# Minibinder substitutions at the surface of the thioesterase YigI

The binder covered a patch of β-strands and an adjoining loop on the medium/long-chain acyl-CoA thioesterase YigI from an Acidobacteriota bacterium. The strands presented several valines among charged and polar side chains, and the loop contributed a glycine, an asparagine and an arginine.

Target sequence: MSLSPADLLKVMEERVPFNRLLGIKGESAEPGRAVLVLPVRPDFVGDFRRPALHGGVLSSVIDTAGGMAAWSALAPGETVSTVDLRVDYLEPAGLAGPLRAEAVLVRKGNRVCHVRIRLTQDEKLVAEGTAVYNIHRTKGGAAKVGGG

Starting design, a helical minibinder of 92 residues: SRQAFWRGLGMTEADFITLEDALARIAERYRRLGLPPSSEDDLEDIGILAWILVRRYRAMGFSDRRILRILRGYFSDDEAEVVIETFRRHRQ

A model of the two together, with the target as the first chain:
């Protein structure tokens, strides 16, 4: 046992440049579950005619949360990479409040993790994801942080 | 059961038939090689990966030879060969 789920959230926030660029923050984590928060800002708008967030912003936080949920359930020296990510965009997300992604590990196998993710804003479900992550083992036990 | 889990991913009945055939053929290959049988968790992983990867790259127009090389990044050589051979047998 090397890093706690809380330690993994700190790595996700601080050591992944894209996560720093977006400003993704960890709210909580435990083995097989992670909750991330993304404060929104005008730079994230995808349609200049309506203040709706770009779908790529939504999918980025969804993938990061899914990877964290999977990674938090792995043994030391194991990391994940995305094999498949499917996102259903259910409602427009705006600038009214932060995005909150809750990811839950559905199944951990020997080679893959299957994760479900719910993305809410003001407690309204705006998108959801289903993802499959491949499990990798690094030489010497050092883990590499995946950005999603 | 794995069929219930796989249906939740959107697999069709034809997909189930092909994947179950692939798993049975992997088991036969392992028996002939003197290798221990795959665990149920391993079989579920094989099915998930095979379905995602083969469907994706066929939709992109990749040849079976190219798909086989990709599968070898996720499967043993024997597993990858059986998977692609089985999908070929069930091709429509």
């Amino acid at each position: 046992m090397s890093l706690s789920p809380a330690d993994l959230l700190k790595v996700m926030e601080e050591r992944v440049p894209f996560n720093r660029l977006l400003g993704i923050k960890g709210e909580s984590a435990e083995p097989g579950r992670a909750v991330l928060v993304l404060p929104v800002r005008p730079d994230f708008v995808g349609d200049f005619r309506r203040p709706a967030l770009h779908g790529g912003v939504l999918s980025s936080v969804i993938d990061t949360a899914g990877g964290m949920a999977a990674w938090s359930a792995l043994a030391p020296g194991e990391t994940v990479s995305t094999v498949d990510l499917r996102v259903d965009y259910l409602e427009p997300a705006g600038l009214a409040g932060p995005l909150r992604a809750e990811a839950v590990l559905v199944r951990k196998g020997n080679r893959v993790c299957h994760v479900r993710i719910r993305l809410t804003q003001d407690e309204k479900l705006v998108a959801e994801g289903t993802a499959v992550y491949n499990i990798h083992r690094t030489k010497g036990g050092a883990a590499k942080v995946g950005g999603g | 059961s794995r069929q219930a889990f796989w249906r939740g991913l959107g697999m069709t009945e034809a997909d189930f038939i092909t994947l179950e055939d692939a798993l049975a053929r992997i088991a036969e290959r392992y028996r002939r090689l003197g290798l221990p049988p795959s665990s149920e968790d391993d079989l579920e992983d094989i099915g998930i990966l095979a379905w995602i990867l083969v469907r994706r790259y066929r939709a992109m127009g990749f040849s079976d030879r190219r798909i086989l090389r990709i599968l070898r990044g996720y499967f043993s050589d024997d597993e990858a060969e059986v998977v692609i051979e089985t999908f070929r047998r069930h091709r429509q």

All structures and all changes in binding came from computation, not from experiment.

In the starting model, binder helix 3 supplied most of the interface. Its acidic residues Asp41, Asp42, Glu44 and Asp45 faced the target around Arg107 and the Gly109–Arg111 loop, while Leu49, Ile52 and Arg56 lay along the strands. Helices 1, 4 and 5 added flanking contacts. Each variant was made by substitution in the best design so far and compared with it.

## The flanks and the strand surface

The variant p.Pro37Ser/p.Ile70Leu left computed binding about the same and was not kept. Neither binder position, one in a loop and the other in helix 4, made a consistent target contact before or after, which probably explained the tolerance.

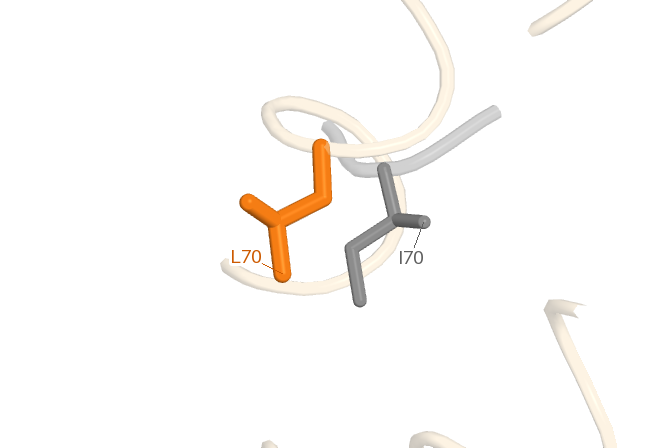
The p.Ile70Leu site, with the old side chain gray and the new one orange; target residues, blue in close-ups, are too distant to appear here. Here and below, any dashes link polar atoms that lie close in one sampled model; a bond that most other predictions lack is treated as absent in the text.

With p.Glu79Tyr, computed binding went down. Glu79 in binder helix 5 had formed a salt bridge with target Arg111, which a neutral tyrosine could not reproduce. The variant could not be placed reliably on the target, so the lost charge pair remained a likely but unconfirmed cause.

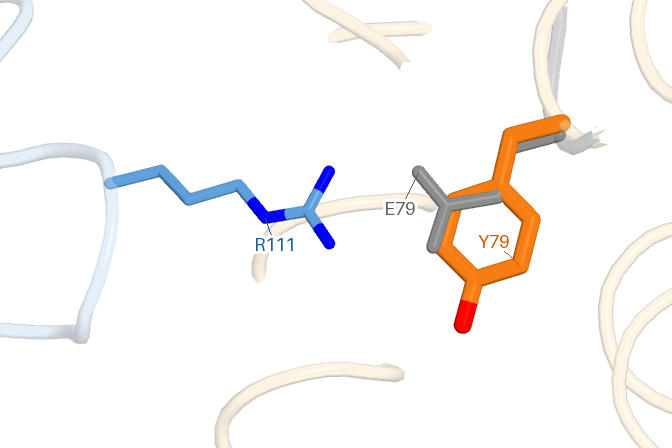
The p.Glu79Tyr substitution beside target Arg111, overlaid on the earlier design's pose.

The substitution p.Ile52Ser was predicted to be harmful. Binder Ile52 had rested against target Val83, Asp84 and Val132, and the serine variant gave no dependable model of the complex. A small polar side chain presumably covered this largely nonpolar patch poorly.

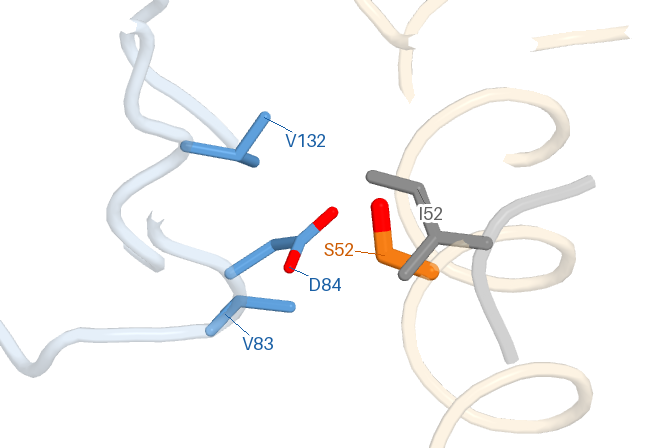
The p.Ile52Ser substitution with target Val83, Asp84 and Val132.

The double variant p.Leu9Asn/p.Asp42Glu was predicted to bind worse. Leu9 in binder helix 1 had made no persistent target contact, whereas Asp42 had paired with target Arg111. Glutamate kept the charge but lengthened the side chain, and asparagine made a hydrophobic position polar. The new contacts were uncertain, and the effects could not be separated.

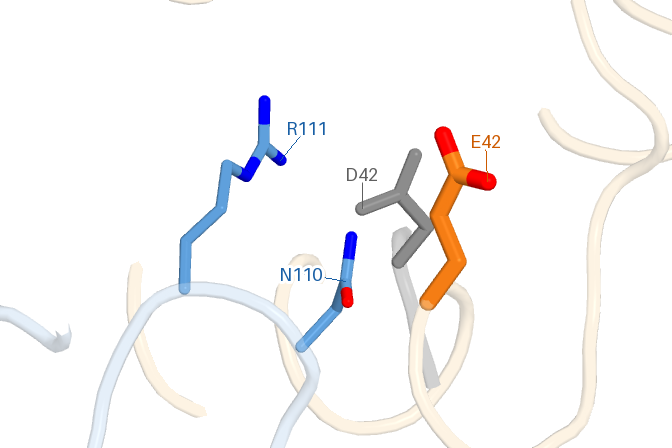
The p.Asp42Glu substitution with target Asn110 and Arg111.

On its own, p.Leu9His lowered computed binding. Contacts did not explain this, since the leucine had no stable partner on the target and the variant's placement was unresolved. Leucine may have helped to hold helix 1 against the rest of the binder.

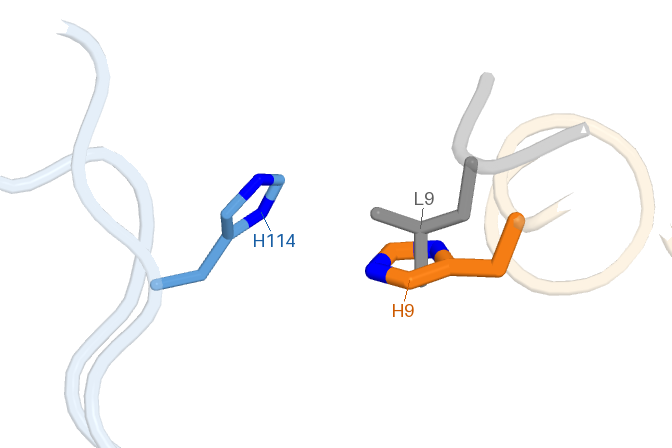
The p.Leu9His substitution near target His114, overlaid on the earlier design's pose.

For p.Arg56Pro/p.Tyr74Leu, computed binding fell. Binder Arg56 had made a hydrogen bond to the backbone of target Val83 and a salt bridge with Asp84, while Tyr74 in helix 4 had lain against target Asn134. No reliable complex emerged. Proline could supply neither arginine interaction and might have distorted helix 3, but losing the aromatic ring may also have mattered.

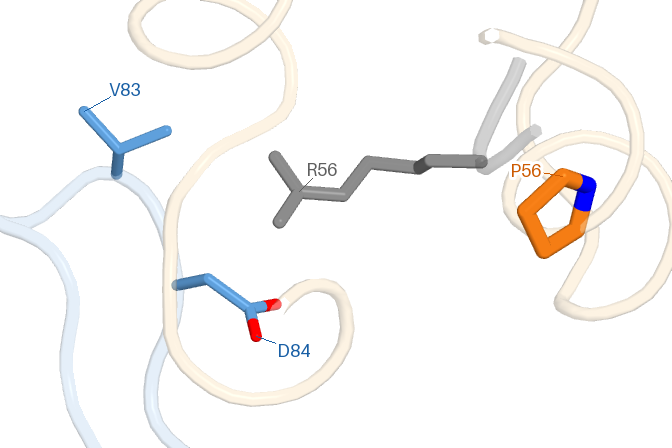
The p.Arg56Pro substitution with target Val83 and Asp84, overlaid on the earlier design's pose.

The substitution p.Arg56Lys was predicted to be harmless, but offered no clear gain and was not retained. Lysine only grazed target Val83, without the arginine's hydrogen bond or its salt bridge to Asp84. Those interactions therefore seemed dispensable, suggesting that the preceding variant had suffered from the proline itself or from the loss of binder Tyr74.

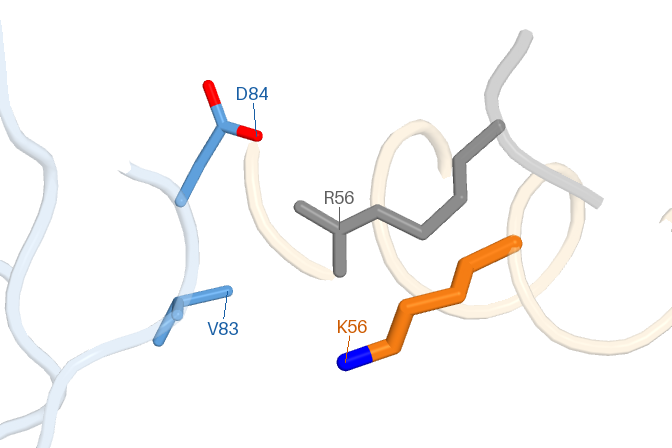
The p.Arg56Lys substitution with target Val83 and Asp84.

## The target loop and the neighboring valines

The p.Asp42Gln variant was predicted to bind worse. A longer, neutral amide replaced the binder carboxylate that had paired with target Arg111. Although the variant's contacts could not be established, the result was consistent with a preference for a short acidic side chain beside this loop.

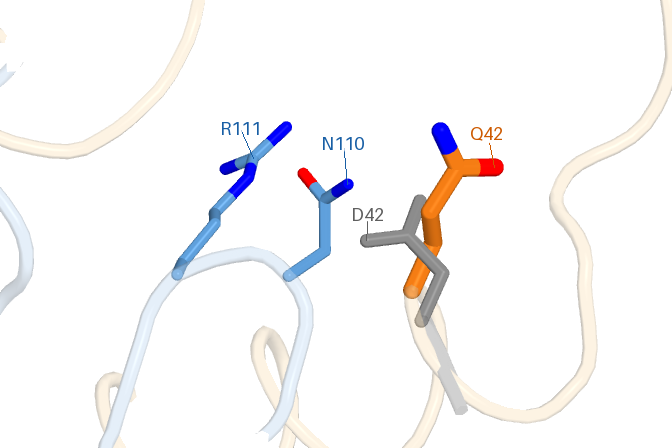
The p.Asp42Gln substitution with target Asn110 and Arg111.

With p.Asp41Thr, computed binding went up sharply, and this variant became the best design so far. Like the aspartate, binder Thr41 made a backbone hydrogen bond to target Arg107, but it also settled against Gly109 and Asn110. Glycine, having no side chain, leaves the backbone accessible, and a compact, uncharged threonine probably fitted there without the cost of stripping water from a carboxylate.

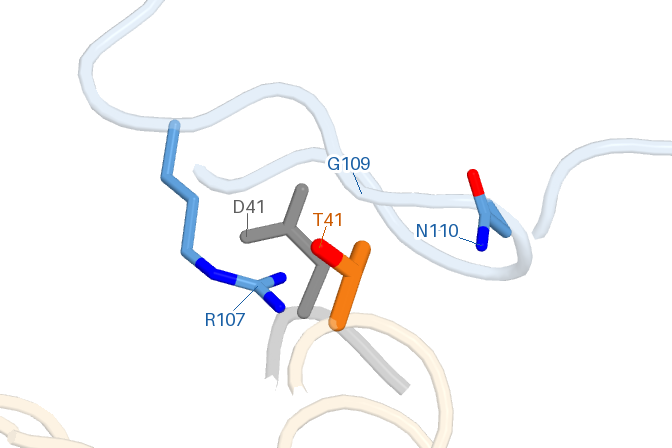
The p.Asp41Thr substitution with target Arg107, Gly109 and Asn110.

Added to the Thr41 design, p.Leu49Phe was predicted to be very harmful. Binder Leu49 had nestled among target Val83, Arg111 and Val112, and the variant had no well-defined position on the target. Both side chains were hydrophobic, so the likely problem was the bulk and rigid shape of the ring.

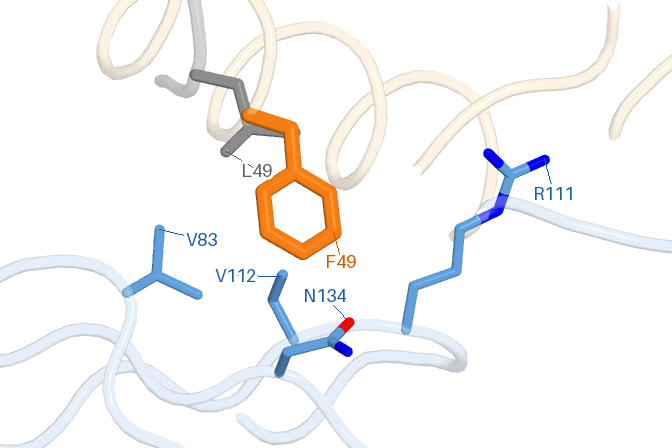
The p.Leu49Phe substitution with target Val83, Arg111, Val112 and Asn134.

## Around target Arg107

Computed binding went down with p.Glu44Met/p.Glu79Val. Binder Met44 lay against target Arg107 where glutamate had formed a salt bridge, and Val79 lost the salt bridge to target Arg111. Elsewhere, binder Asp42 and Ile46 lost their contacts with Arg111, and binder Tyr74 left target Asn134. Binder Leu9 gained a backbone hydrogen bond to target Arg86 and binder Ile48 reached target Val112, but binder Arg55 came close to the like-charged Arg86. The weakened contacts around Arg111 fitted the earlier result at position 79, although neither substitution was tested alone.

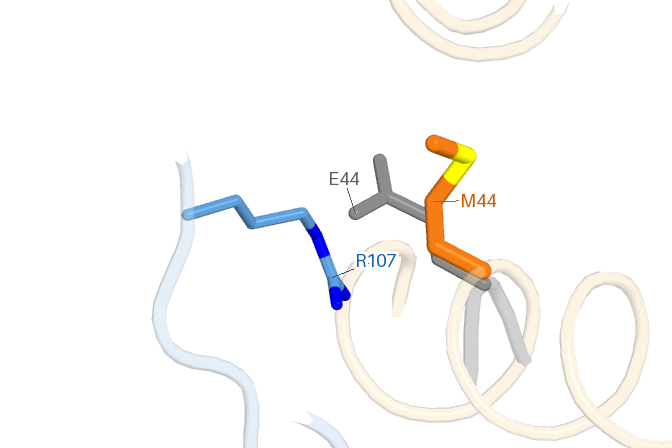
The p.Glu44Met substitution with target Arg107.

The variant p.Phe5Val was predicted to bind far better, and Val5 was carried forward with Thr41. In binder helix 1, Phe5 had touched target Arg107 and His114, whereas valine touched only Arg107. Meanwhile, binder Ile48 gained a contact with target Val112. Removing the large ring may have let helix 3 sit more closely on the strands, more than repaying the lost contact.

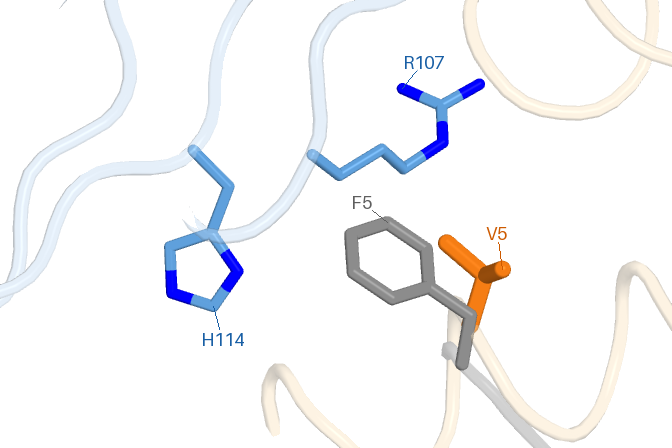
The p.Phe5Val substitution with target Arg107 and His114.

## Binder helix 3 and its surroundings

The substitution p.Asp45Glu sent computed binding steeply down. Binder Asp45 had formed a salt bridge with target Arg107, fitted against Gly109, Arg111 and Val112, and made hydrogen bonds to the backbone of Asn110 and Arg111. The glutamate variant yielded no trustworthy arrangement. Because hydrogen bonds depend on distance and direction, the extra methylene probably displaced the carboxylate from this network despite preserving its charge.

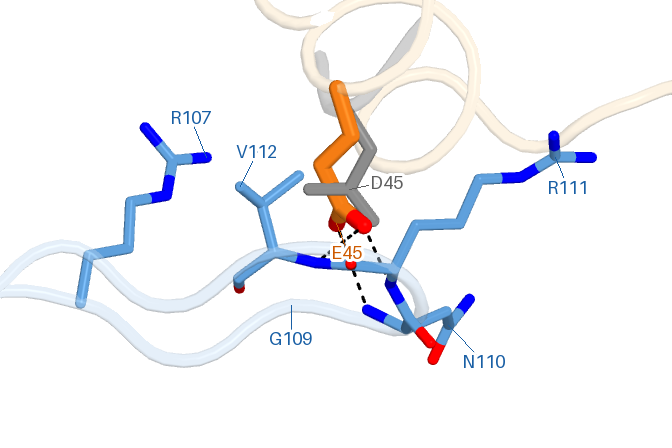
The p.Asp45Glu substitution with target Arg107, Gly109, Asn110, Arg111 and Val112.

Together, p.Ile52Arg/p.Phe75Glu were predicted to be strongly harmful. Binder Ile52 had covered target Val83, Asp84 and Val132, while Phe75, in a binder loop, had only brushed target Arg111. The new contacts could not be assigned. A long, charged side chain plausibly suited the valine patch poorly, in keeping with the serine result, though the glutamate may have contributed.

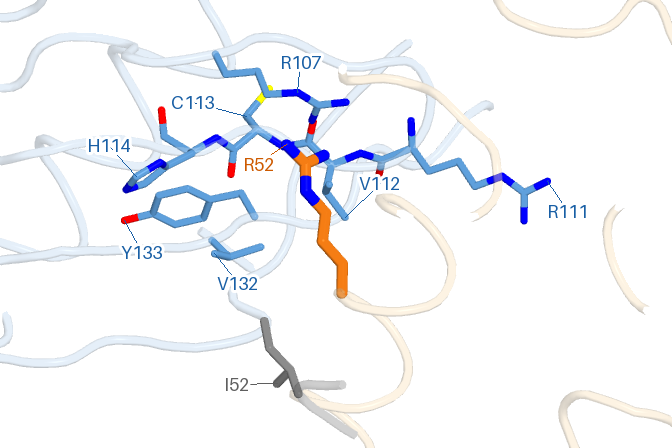
The p.Ile52Arg substitution overlaid on the earlier design's pose, with target residues including Arg107, Val112, His114 and Val132.

The p.Thr41Asp/p.Gly47Leu variant was predicted to bind much worse. Binder Asp41 kept the backbone hydrogen bond to target Arg107 but gave up the contacts with Gly109 and Asn110, and binder Leu49 no longer reached target Arg111. Position 47 made no lasting target contact as either glycine or leucine. Undoing the earlier threonine substitution could have accounted for the decline, leaving the effect of Leu47 unknown.

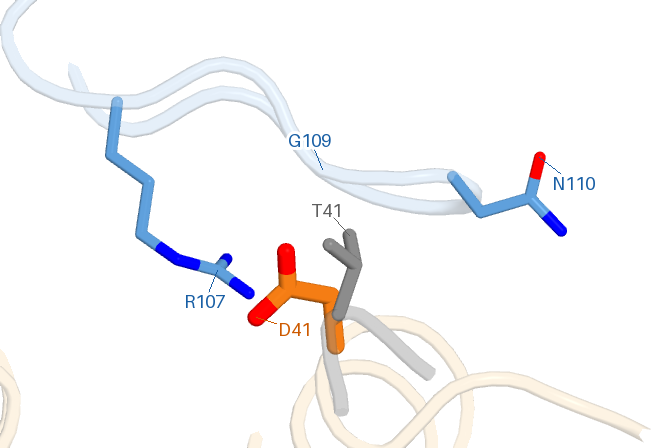
The p.Thr41Asp substitution with target Arg107, Gly109 and Asn110.

The combination p.Glu44Val/p.Phe75Leu was predicted to be helpful, and both substitutions joined the best design so far. Binder Val44 stayed against target Arg107 without the glutamate's salt bridge, and Leu75, like the phenylalanine, made only a glancing contact with target Arg111. The salt bridge thus appeared unnecessary in this setting. No new contact explained the gain, and neither substitution could be credited alone.

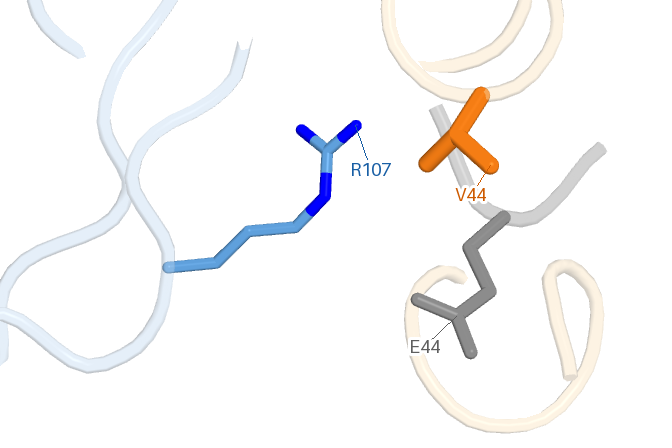
The p.Glu44Val substitution with target Arg107.

With p.Asp42Val, computed binding dropped greatly. In this background, binder Asp42 had made a hydrogen bond to target Asn110 as well as the salt bridge with Arg111. A valine side chain could provide neither, and the variant's placement was uncertain. Together with the glutamine result, this suggested that the carboxylate mattered here.

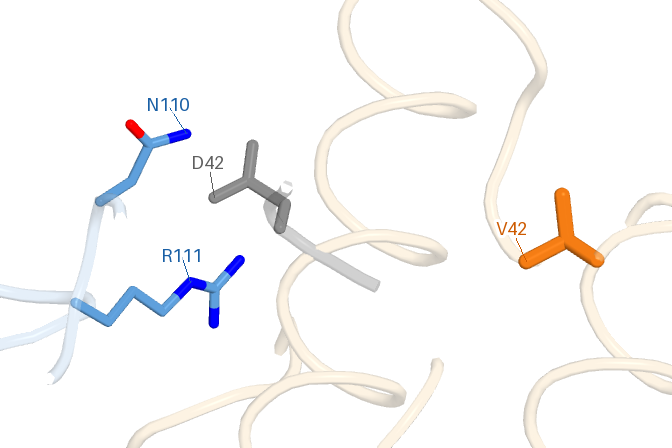
The p.Asp42Val substitution with target Asn110 and Arg111, overlaid on the earlier design's pose.

## The interface as a whole

The best design overall carried p.Phe5Val/p.Asp41Thr/p.Glu44Val/p.Phe75Leu. It was predicted to bind far better than the starting design, and its interface was modelled with confidence.

Final sequence: SRQAVWRGLGMTEADFITLEDALARIAERYRRLGLPPSSETDLVDIGILAWILVRRYRAMGFSDRRILRILRGYLSDDEAEVVIETFRRHRQ

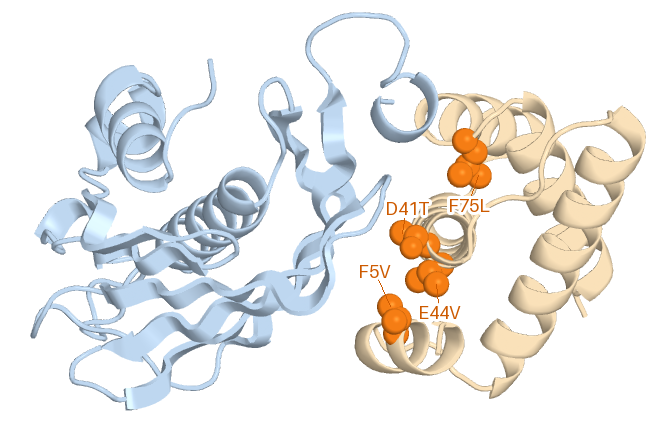
The final complex, with the target pale blue, the binder pale orange and side chains that differ from the start shown as orange spheres.

The predictions favored a helix that met the target's Arg107–Arg111 segment with short, precisely placed side chains. These were aspartate at binder position 45 for the loop backbone and Arg107, aspartate at 42 for Asn110 and Arg111, and threonine at 41 against Gly109 and Asn110. Binder Glu79 was also preferred as a partner for Arg111. Acidic residues were not favored everywhere, however, since aspartate fared much worse than threonine at 41, and valine served at 44 when accompanied by Leu75.

Over the target's valines, the predictions favored aliphatic side chains, chiefly binder Leu49 and Ile52, with a further contact from Ile48. In helix 1 they preferred the smaller valine at position 5 and leucine at 9, which lay against target His114 in the final model. Position 56 accepted arginine or lysine. The predictions argued against phenylalanine at 5 or 49, polar residues at 9 or 52, a longer acid at 45, and removal of the negative charge at 42 or 79.